Interviewer: The target is antitoxin VapB45 from Microcystis: MESRIHIHPDICNGRPVIAGTRIPVQTVMEFLGAGDSIEEVLEEYPSLNREDIYACMQFAARLMANHYEVRKIA

The starting nanobody is: QLQLVESGGGLVQAGGSLRLSCTASGSASLMGWFRQGPGKEREFVAVIFVRAGATYYVDSVKGRFTISRDNAKNTLYLQMNSLKSEDTAVYYCAALRFGDFNRAYWGKGTRVTVSS

Predicted starting complex, target first:
């Protein structure tokens, strides 16, 4: 699971991205939050697979685990 | 300020079922359940993206627990079947709102005790 999310200062200013892409995890979470299905996200981002989407959902669960306000990663 | 109130906890025999409820005072982007067993850290159980309906579960509850939502009642459910003693915990409802700042909200929890 962690291997699917990559954080590096030289990639999107250190924003979490899906490994092997420059697609921010926040982007996937926001598509799902707006009501897009997993299938619709995969159509929009054909380089991703279901496991990448599940990793983003797990990341979202980890954000809920924090009691602190978490900044949107723009 | 989003408020979350859990209910439905109690004592149940192993193999039994319980349904937990969480009533929310407003909307959220995703909602979920966490649990904390005696002497353990809080752990993830299940999450649902409210609008999309997409769900994700921890492996240990897959096939036994179902997260769902009643949009008209603004209420989140956790149907727990085939309960095991290791499911004994305080169960917490949680919510996350996306925006310029991602904001997390928590309920006070409801106790579930699974006896053998």
């Amino acid at each position: 699971m962690e291997s699917r999310i990559h954080i590096h200062p030289d990639i999107c200013n250190g924003r979490p991205v899906i490994a092997g892409t420059r697609i921010p995890v926040q982007t996937v979470m926001e598509f799902l939050g707006a009501g897009d299905s997993i299938e619709e996200v995969l159509e929009e981002y054909p380089s991703l697979n279901r496991e990448d989407i599940y990793a983003c959902m797990q990341f979202a669960a980890r954000l809920m685990a924090n009691h602190y306000e978490v900044r949107k990663i723009a | 300020q989003l408020q979350l109130v859990e209910s439905g906890g109690g004592l149940v025999q192993a193999g039994g079922s319980l349904r937990l409820s969480c009533t929310a005072s407003g909307s959220a982007s995703l909602m979920g359940w966490f649990r904390q067993g005696p002497g353990k850290e809080r752990e993830f159980v299940a999450v649902i993206f409210v609008r999309a309906g997409a769900t994700y579960y921890v492996d240990s509850v897959k096939g036994r627990f179902t997260i769902s939502r009643d949009n008209a009642k603004n209420t989140l459910y956790l149907q727990m079947n085939s309960l095991k003693s290791e499911d004994t915990a305080v169960y917490y409802c949680a919510a996350l709102r996306f925006g310029d700042f991602n904001r997390a909200y928590w309920g006070k929890g409801t106790r579930v005790t699974v006896s053998s």

Designer: All structures and binding outcomes here are computed predictions rather than measurements.

Interviewer: With each chain numbered sequentially, the first round is p.Asn102Phe in the binder. What is the outcome for complex formation?

Designer: It is predicted to be disfavoured, so the starting design remains our template. Asn102 hydrogen-bonds to the target's Gln26. Phenylalanine rests against Gln26, Met29 and Leu63 of the target, but its ring cannot make that bond, and the added packing apparently does not compensate.

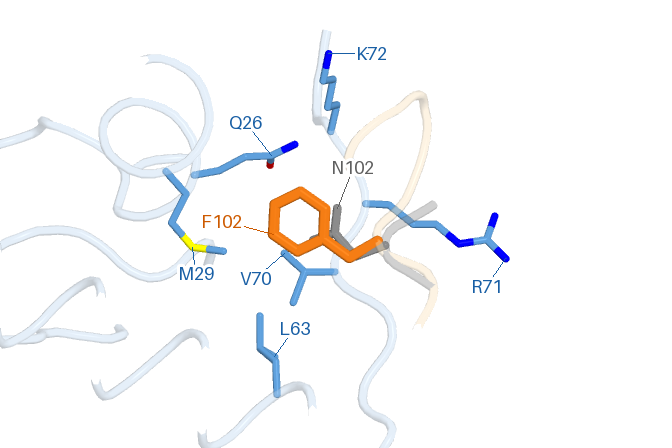
The p.Asn102Phe site, with the old side chain gray, the new one orange, and target residues including Gln26, Met29 and Leu63 blue. Dashes in these pictures mark polar contacts in a single prediction; the description keeps to bonds found in a majority of the models.

Interviewer: Would p.Arg51Tyr make the nanobody bind any differently from the template?

Designer: Yes, far more weakly, by prediction. Arg51 lies against the target's Ala34, at the end of a helix. The tyrosine variant has no reliable placement, so I can only infer that a rigid ring fits here less well than a flexible, charged chain.

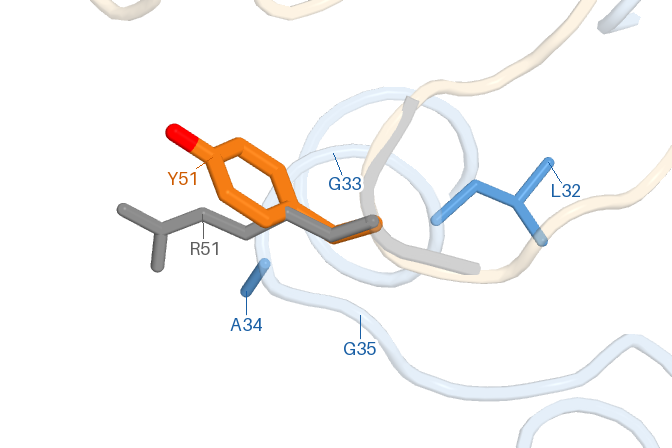
The p.Arg51Tyr variant laid onto the earlier pose, beside target Leu32, Gly33, Ala34 and Gly35.

Interviewer: Which way does affinity move with p.Arg51Lys?

Designer: Upward, in the prediction, and this becomes the template. Lysine keeps the contact with target Ala34, while the binder's Leu30 gains one with target Ala60. A slimmer chain with the same positive charge may let the binder settle more comfortably.

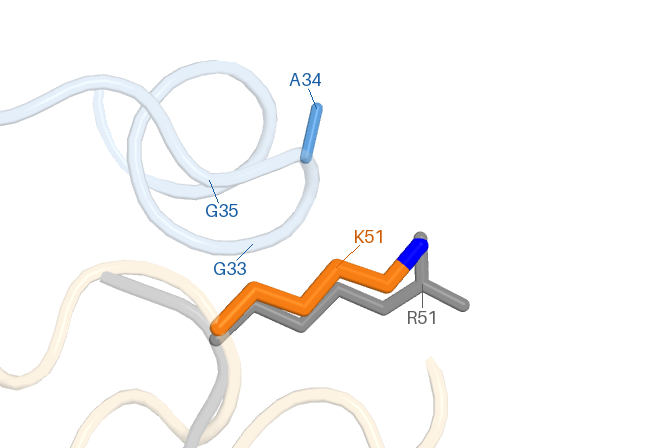
The p.Arg51Lys site with target Gly33, Ala34 and Gly35.

Interviewer: What does p.Phe49Arg do to the strength of the complex?

Designer: It is predicted to weaken it greatly. Phe49 covers a hydrophobic patch formed by the target's Met29, Leu32 and Met57. With arginine, no convincing bound arrangement emerges, plausibly because burying a charge among those side chains is costly.

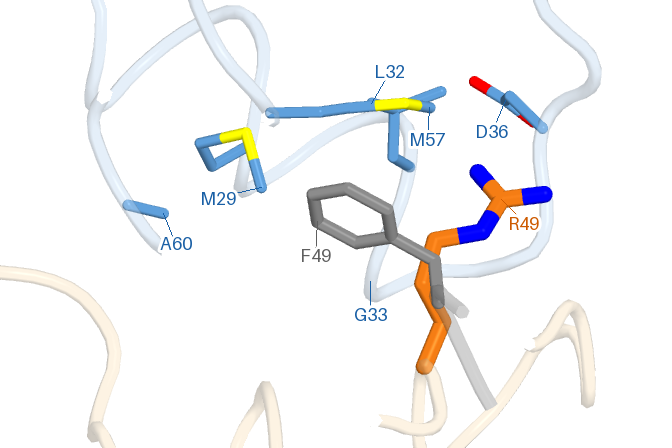
The p.Phe49Arg site with target Met29, Leu32, Met57 and Ala60.

Interviewer: How does complex formation fare with p.Asn102Ile?

Designer: It is predicted to be strongly disfavoured. Isoleucine has no side-chain group to take over the hydrogen bond to target Gln26. That loss may contribute, although the variant's position is too uncertain to describe its contacts.

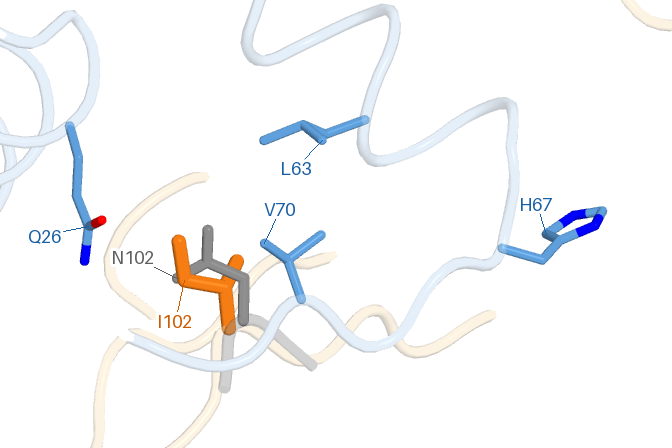
The p.Asn102Ile site with target Gln26, Leu63, His67 and Val70.

Interviewer: Would binding differ with p.Phe98Val?

Designer: Yes, it is expected to be much weaker. In the template, Phe98 lies across Met29, Glu30 and Gly33 on a target helix. The valine variant cannot be placed with confidence, and its short, branched side chain may simply fail to reach that surface.

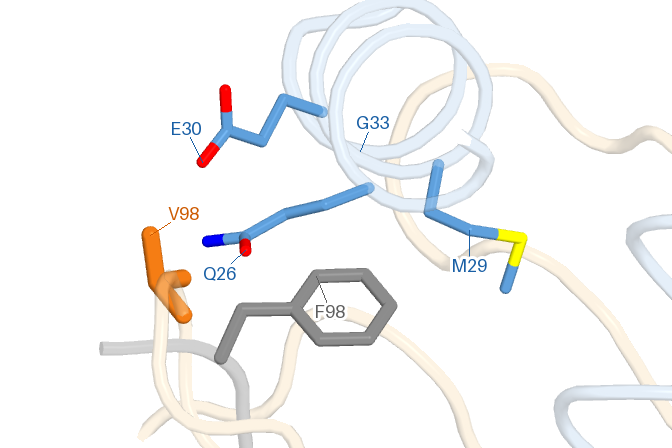
The p.Phe98Val site with target Gln26, Met29, Glu30 and Gly33.

Interviewer: In which direction does p.Phe98Gln take affinity?

Designer: Downward, as modelled. Glutamine only grazes target Gly33, giving up the ring's contacts with Met29 and Glu30. The binder's Phe101 picks up those two residues, while its Leu30 loses target Ala60. A polar amide seems a poor replacement for the ring, even with a neighbour filling in.

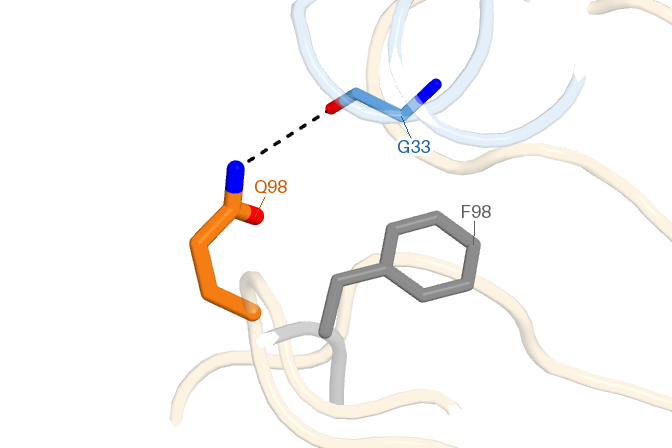
The p.Phe98Gln site near target Gly33, with the old binder laid onto the new pose.

Interviewer: How does p.Leu96Phe affect the strength of the complex?

Designer: It weakens the modelled complex severely. Leu96 nestles against the target's helical Leu63 and Met64. Phenylalanine is hydrophobic too, yet yields no dependable pose, which suggests that the larger, flat ring does not fit this space.

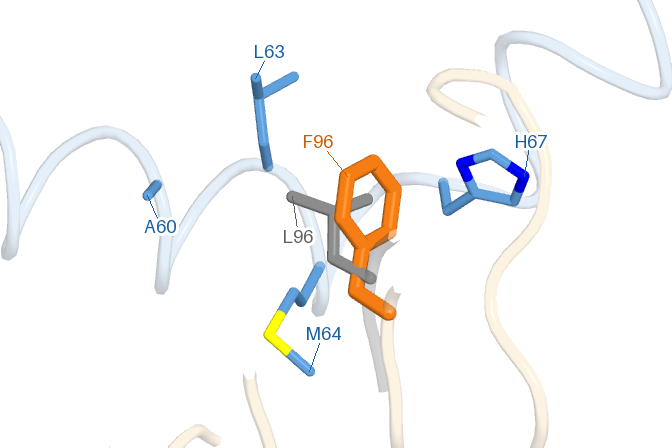
The p.Leu96Phe site with target Ala60, Leu63, Met64 and His67.

Interviewer: What do you predict for complex formation with p.Phe98Leu?

Designer: It is predicted to be favoured, and Leu98 joins Lys51 in the template. Leucine keeps target Met29 and Glu30 but lets go of Gly33, and the binder's Leu30 draws back from target Ala60 and Met64. Those losses do not explain a gain. Perhaps leucine fits more easily than the ring while offering the reach valine lacks and the nonpolar tip glutamine lacks.

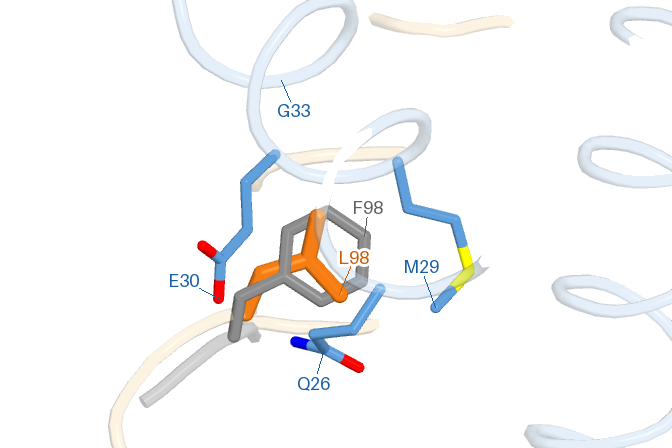
The p.Phe98Leu site with target Gln26, Met29, Glu30 and Gly33.

Interviewer: Would p.Asn102Met bind any differently from this new template?

Designer: Yes, far more weakly, according to the prediction, and its binding geometry is unresolved. Methionine is flexible but cannot reproduce the amide's hydrogen bond to target Gln26. With aromatic, branched and flexible hydrophobic replacements all falling behind, that polar contact looks important.

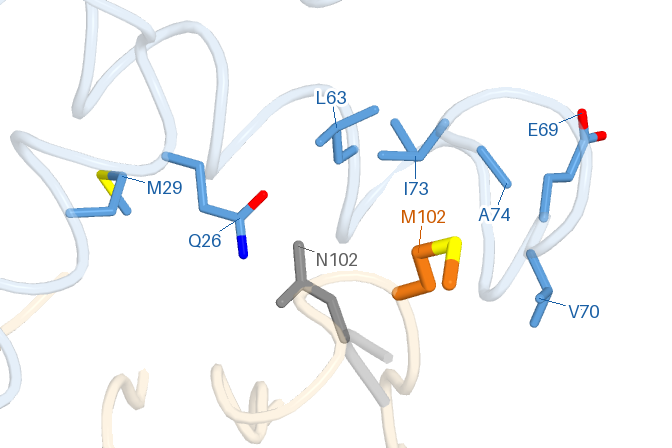
The p.Asn102Met site with target residues including Gln26, Met29 and Leu63.

Interviewer: Where does affinity go with p.Leu96Ile?

Designer: Predicted affinity falls steeply. Leucine's fit against target Leu63 and Met64 gives way to an uncertain placement. Isoleucine is the same size but branches nearer the backbone, so shape probably matters here as well as hydrophobicity.

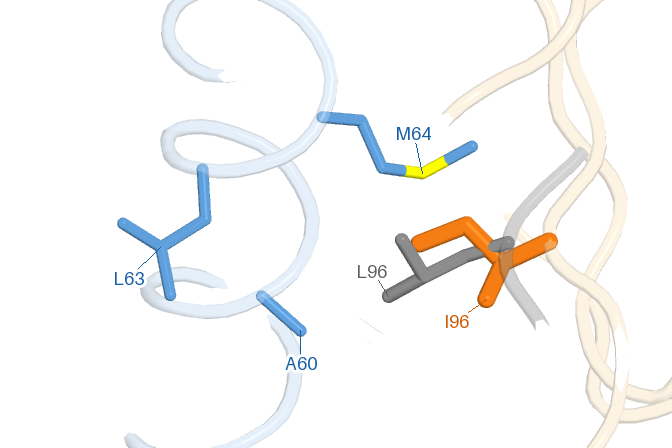
The p.Leu96Ile site with target Ala60, Leu63 and Met64.

Interviewer: What does p.Tyr56Met do to the complex?

Designer: It is predicted to weaken it. Tyr56 spans Tyr54, Met57 and Gln58 along a target helix. Methionine retains Met57 and Gln58 but loses Tyr54, suggesting that the broad aromatic ring covers this stretch better than a narrow chain.

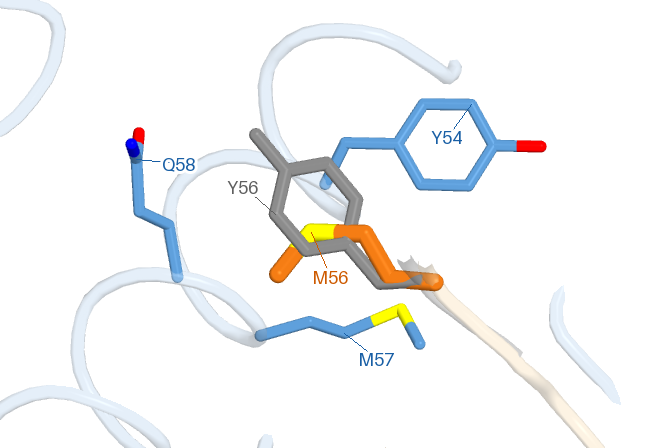
The p.Tyr56Met site with target Tyr54, Met57 and Gln58.

Interviewer: What is the outcome of p.Ala104Val for complex formation?

Designer: It is predicted to be disfavoured. In the template, Ala104 touches target His67 and makes a backbone hydrogen bond to target Arg71. Valine trades both for target Met64, while the binder's Lys51 gains target Gly35. The extra bulk may nudge the binder into a less favourable position.

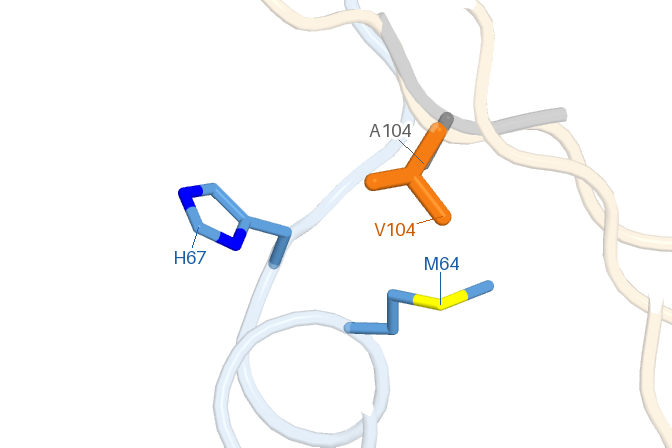
The p.Ala104Val site with target Met64 and His67.

Interviewer: Would p.Ala52His change how the nanobody binds?

Designer: Yes, computed binding is much weaker. Ala52 tucks against the target's Leu32 and Gly35, where a helix turns into a loop. Histidine leaves no trustworthy pose to inspect, but a ring probably crowds a spot that suits a methyl group.

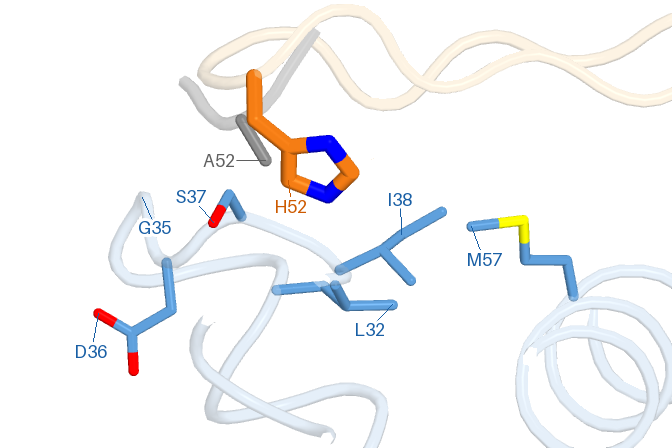
The p.Ala52His site with target residues including Leu32, Gly35 and Ile38.

Interviewer: Which way does p.Leu96Val move affinity?

Designer: Sharply downward, by prediction. Valine keeps target Met64 but loses Leu63. Elsewhere, the binder's Leu98 slips from target Met29 and Glu30 to Gly33, and its Asn102 loses the bond to target Gln26. New contacts from binder Leu30 to target Met64 and binder Lys51 to target Gly35 do not make up for this. Leucine's reach and shape seem to hold the neighbouring loop in place.

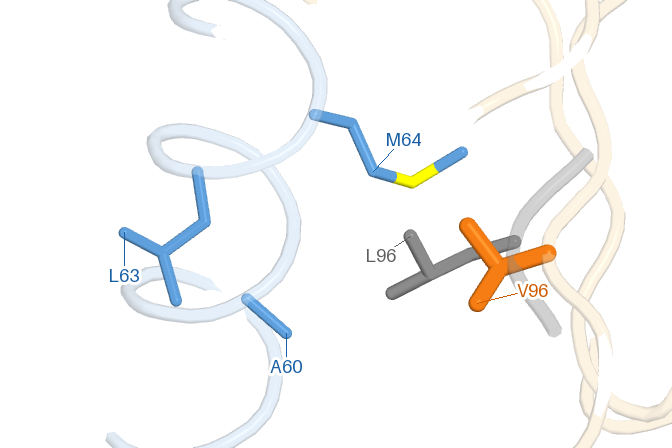
The p.Leu96Val site with target Ala60, Leu63 and Met64.

Interviewer: What does p.Leu30Val do to the strength of the complex?

Designer: It is predicted to strengthen it, so Val30 enters the template. Both side chains only brush target Ala60 and Met64, but the binder's Phe49 and Leu96 now each contact that alanine. The benefit may be indirect, with a smaller residue letting those two sit closer.

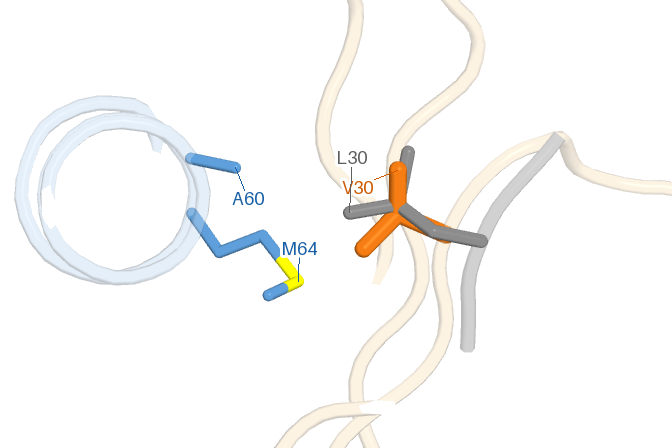
The p.Leu30Val site with target Ala60 and Met64.

Interviewer: How does complex formation respond to p.Phe49Thr?

Designer: It is predicted to be heavily disfavoured. Phe49 now meets the target's Met29, Leu32, Met57 and Ala60, whereas the threonine variant finds no well-defined position. A small, polar side chain probably cannot cover this patch, consistent with a need for hydrophobic bulk that arginine also fails to meet.

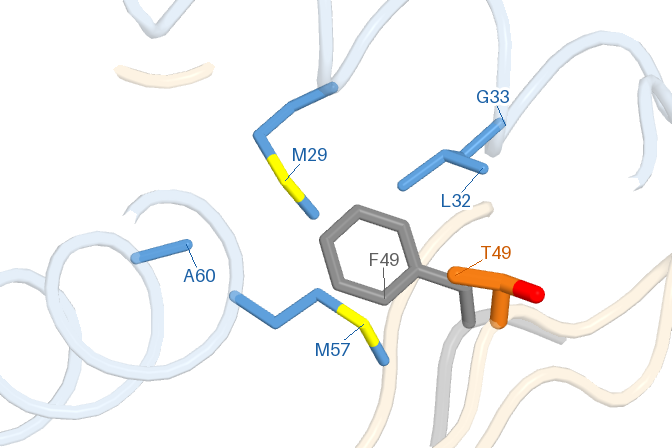
The p.Phe49Thr site with target Met29, Leu32, Met57 and Ala60.

Interviewer: Which design ranks highest across the rounds?

Designer: The one carrying p.Leu30Val + p.Arg51Lys + p.Phe98Leu, which is predicted to bind far better than the start, with a confidently modelled interface.

Its sequence is: QLQLVESGGGLVQAGGSLRLSCTASGSASVMGWFRQGPGKEREFVAVIFVKAGATYYVDSVKGRFTISRDNAKNTLYLQMNSLKSEDTAVYYCAALRLGDFNRAYWGKGTRVTVSS

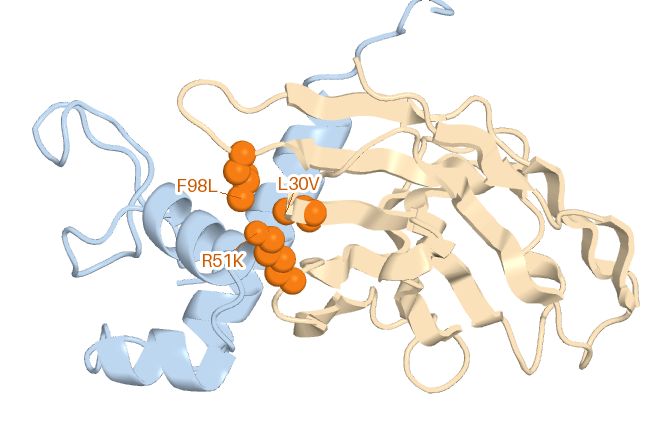
The whole final complex, with the target pale blue, the binder pale orange, and side chains that differ from the start as orange spheres.

Interviewer: What does this target want from a binder?

Designer: The predictions favour closely fitted hydrophobic side chains against its helices. On the binder, that means phenylalanine at 49 for the patch around target Met29 and Met57, leucine at 96 for target Ala60, Leu63 and Met64, and leucine at 98 for target Met29 and Glu30. Tyrosine at 56 covers target Tyr54 and Met57 and, in the best design, hydrogen-bonds to target Gln58.

Around these, they favour asparagine at 102 to bond with target Gln26, flexible lysine at 51, compact valine at 30, and small alanines at 52 and 104. The binder's Phe34, Phe44 and Trp106 add packing, and its Arg103 forms a salt bridge with target Glu69, though no mutation here tests them.

The predictions argue against charged or small polar residues at 49, rings at 51 or 52, a narrow chain at 56, short or polar residues at 98, hydrophobic replacements at 102 and extra bulk at 104. At 96, even leucine's close relatives isoleucine and valine are best avoided.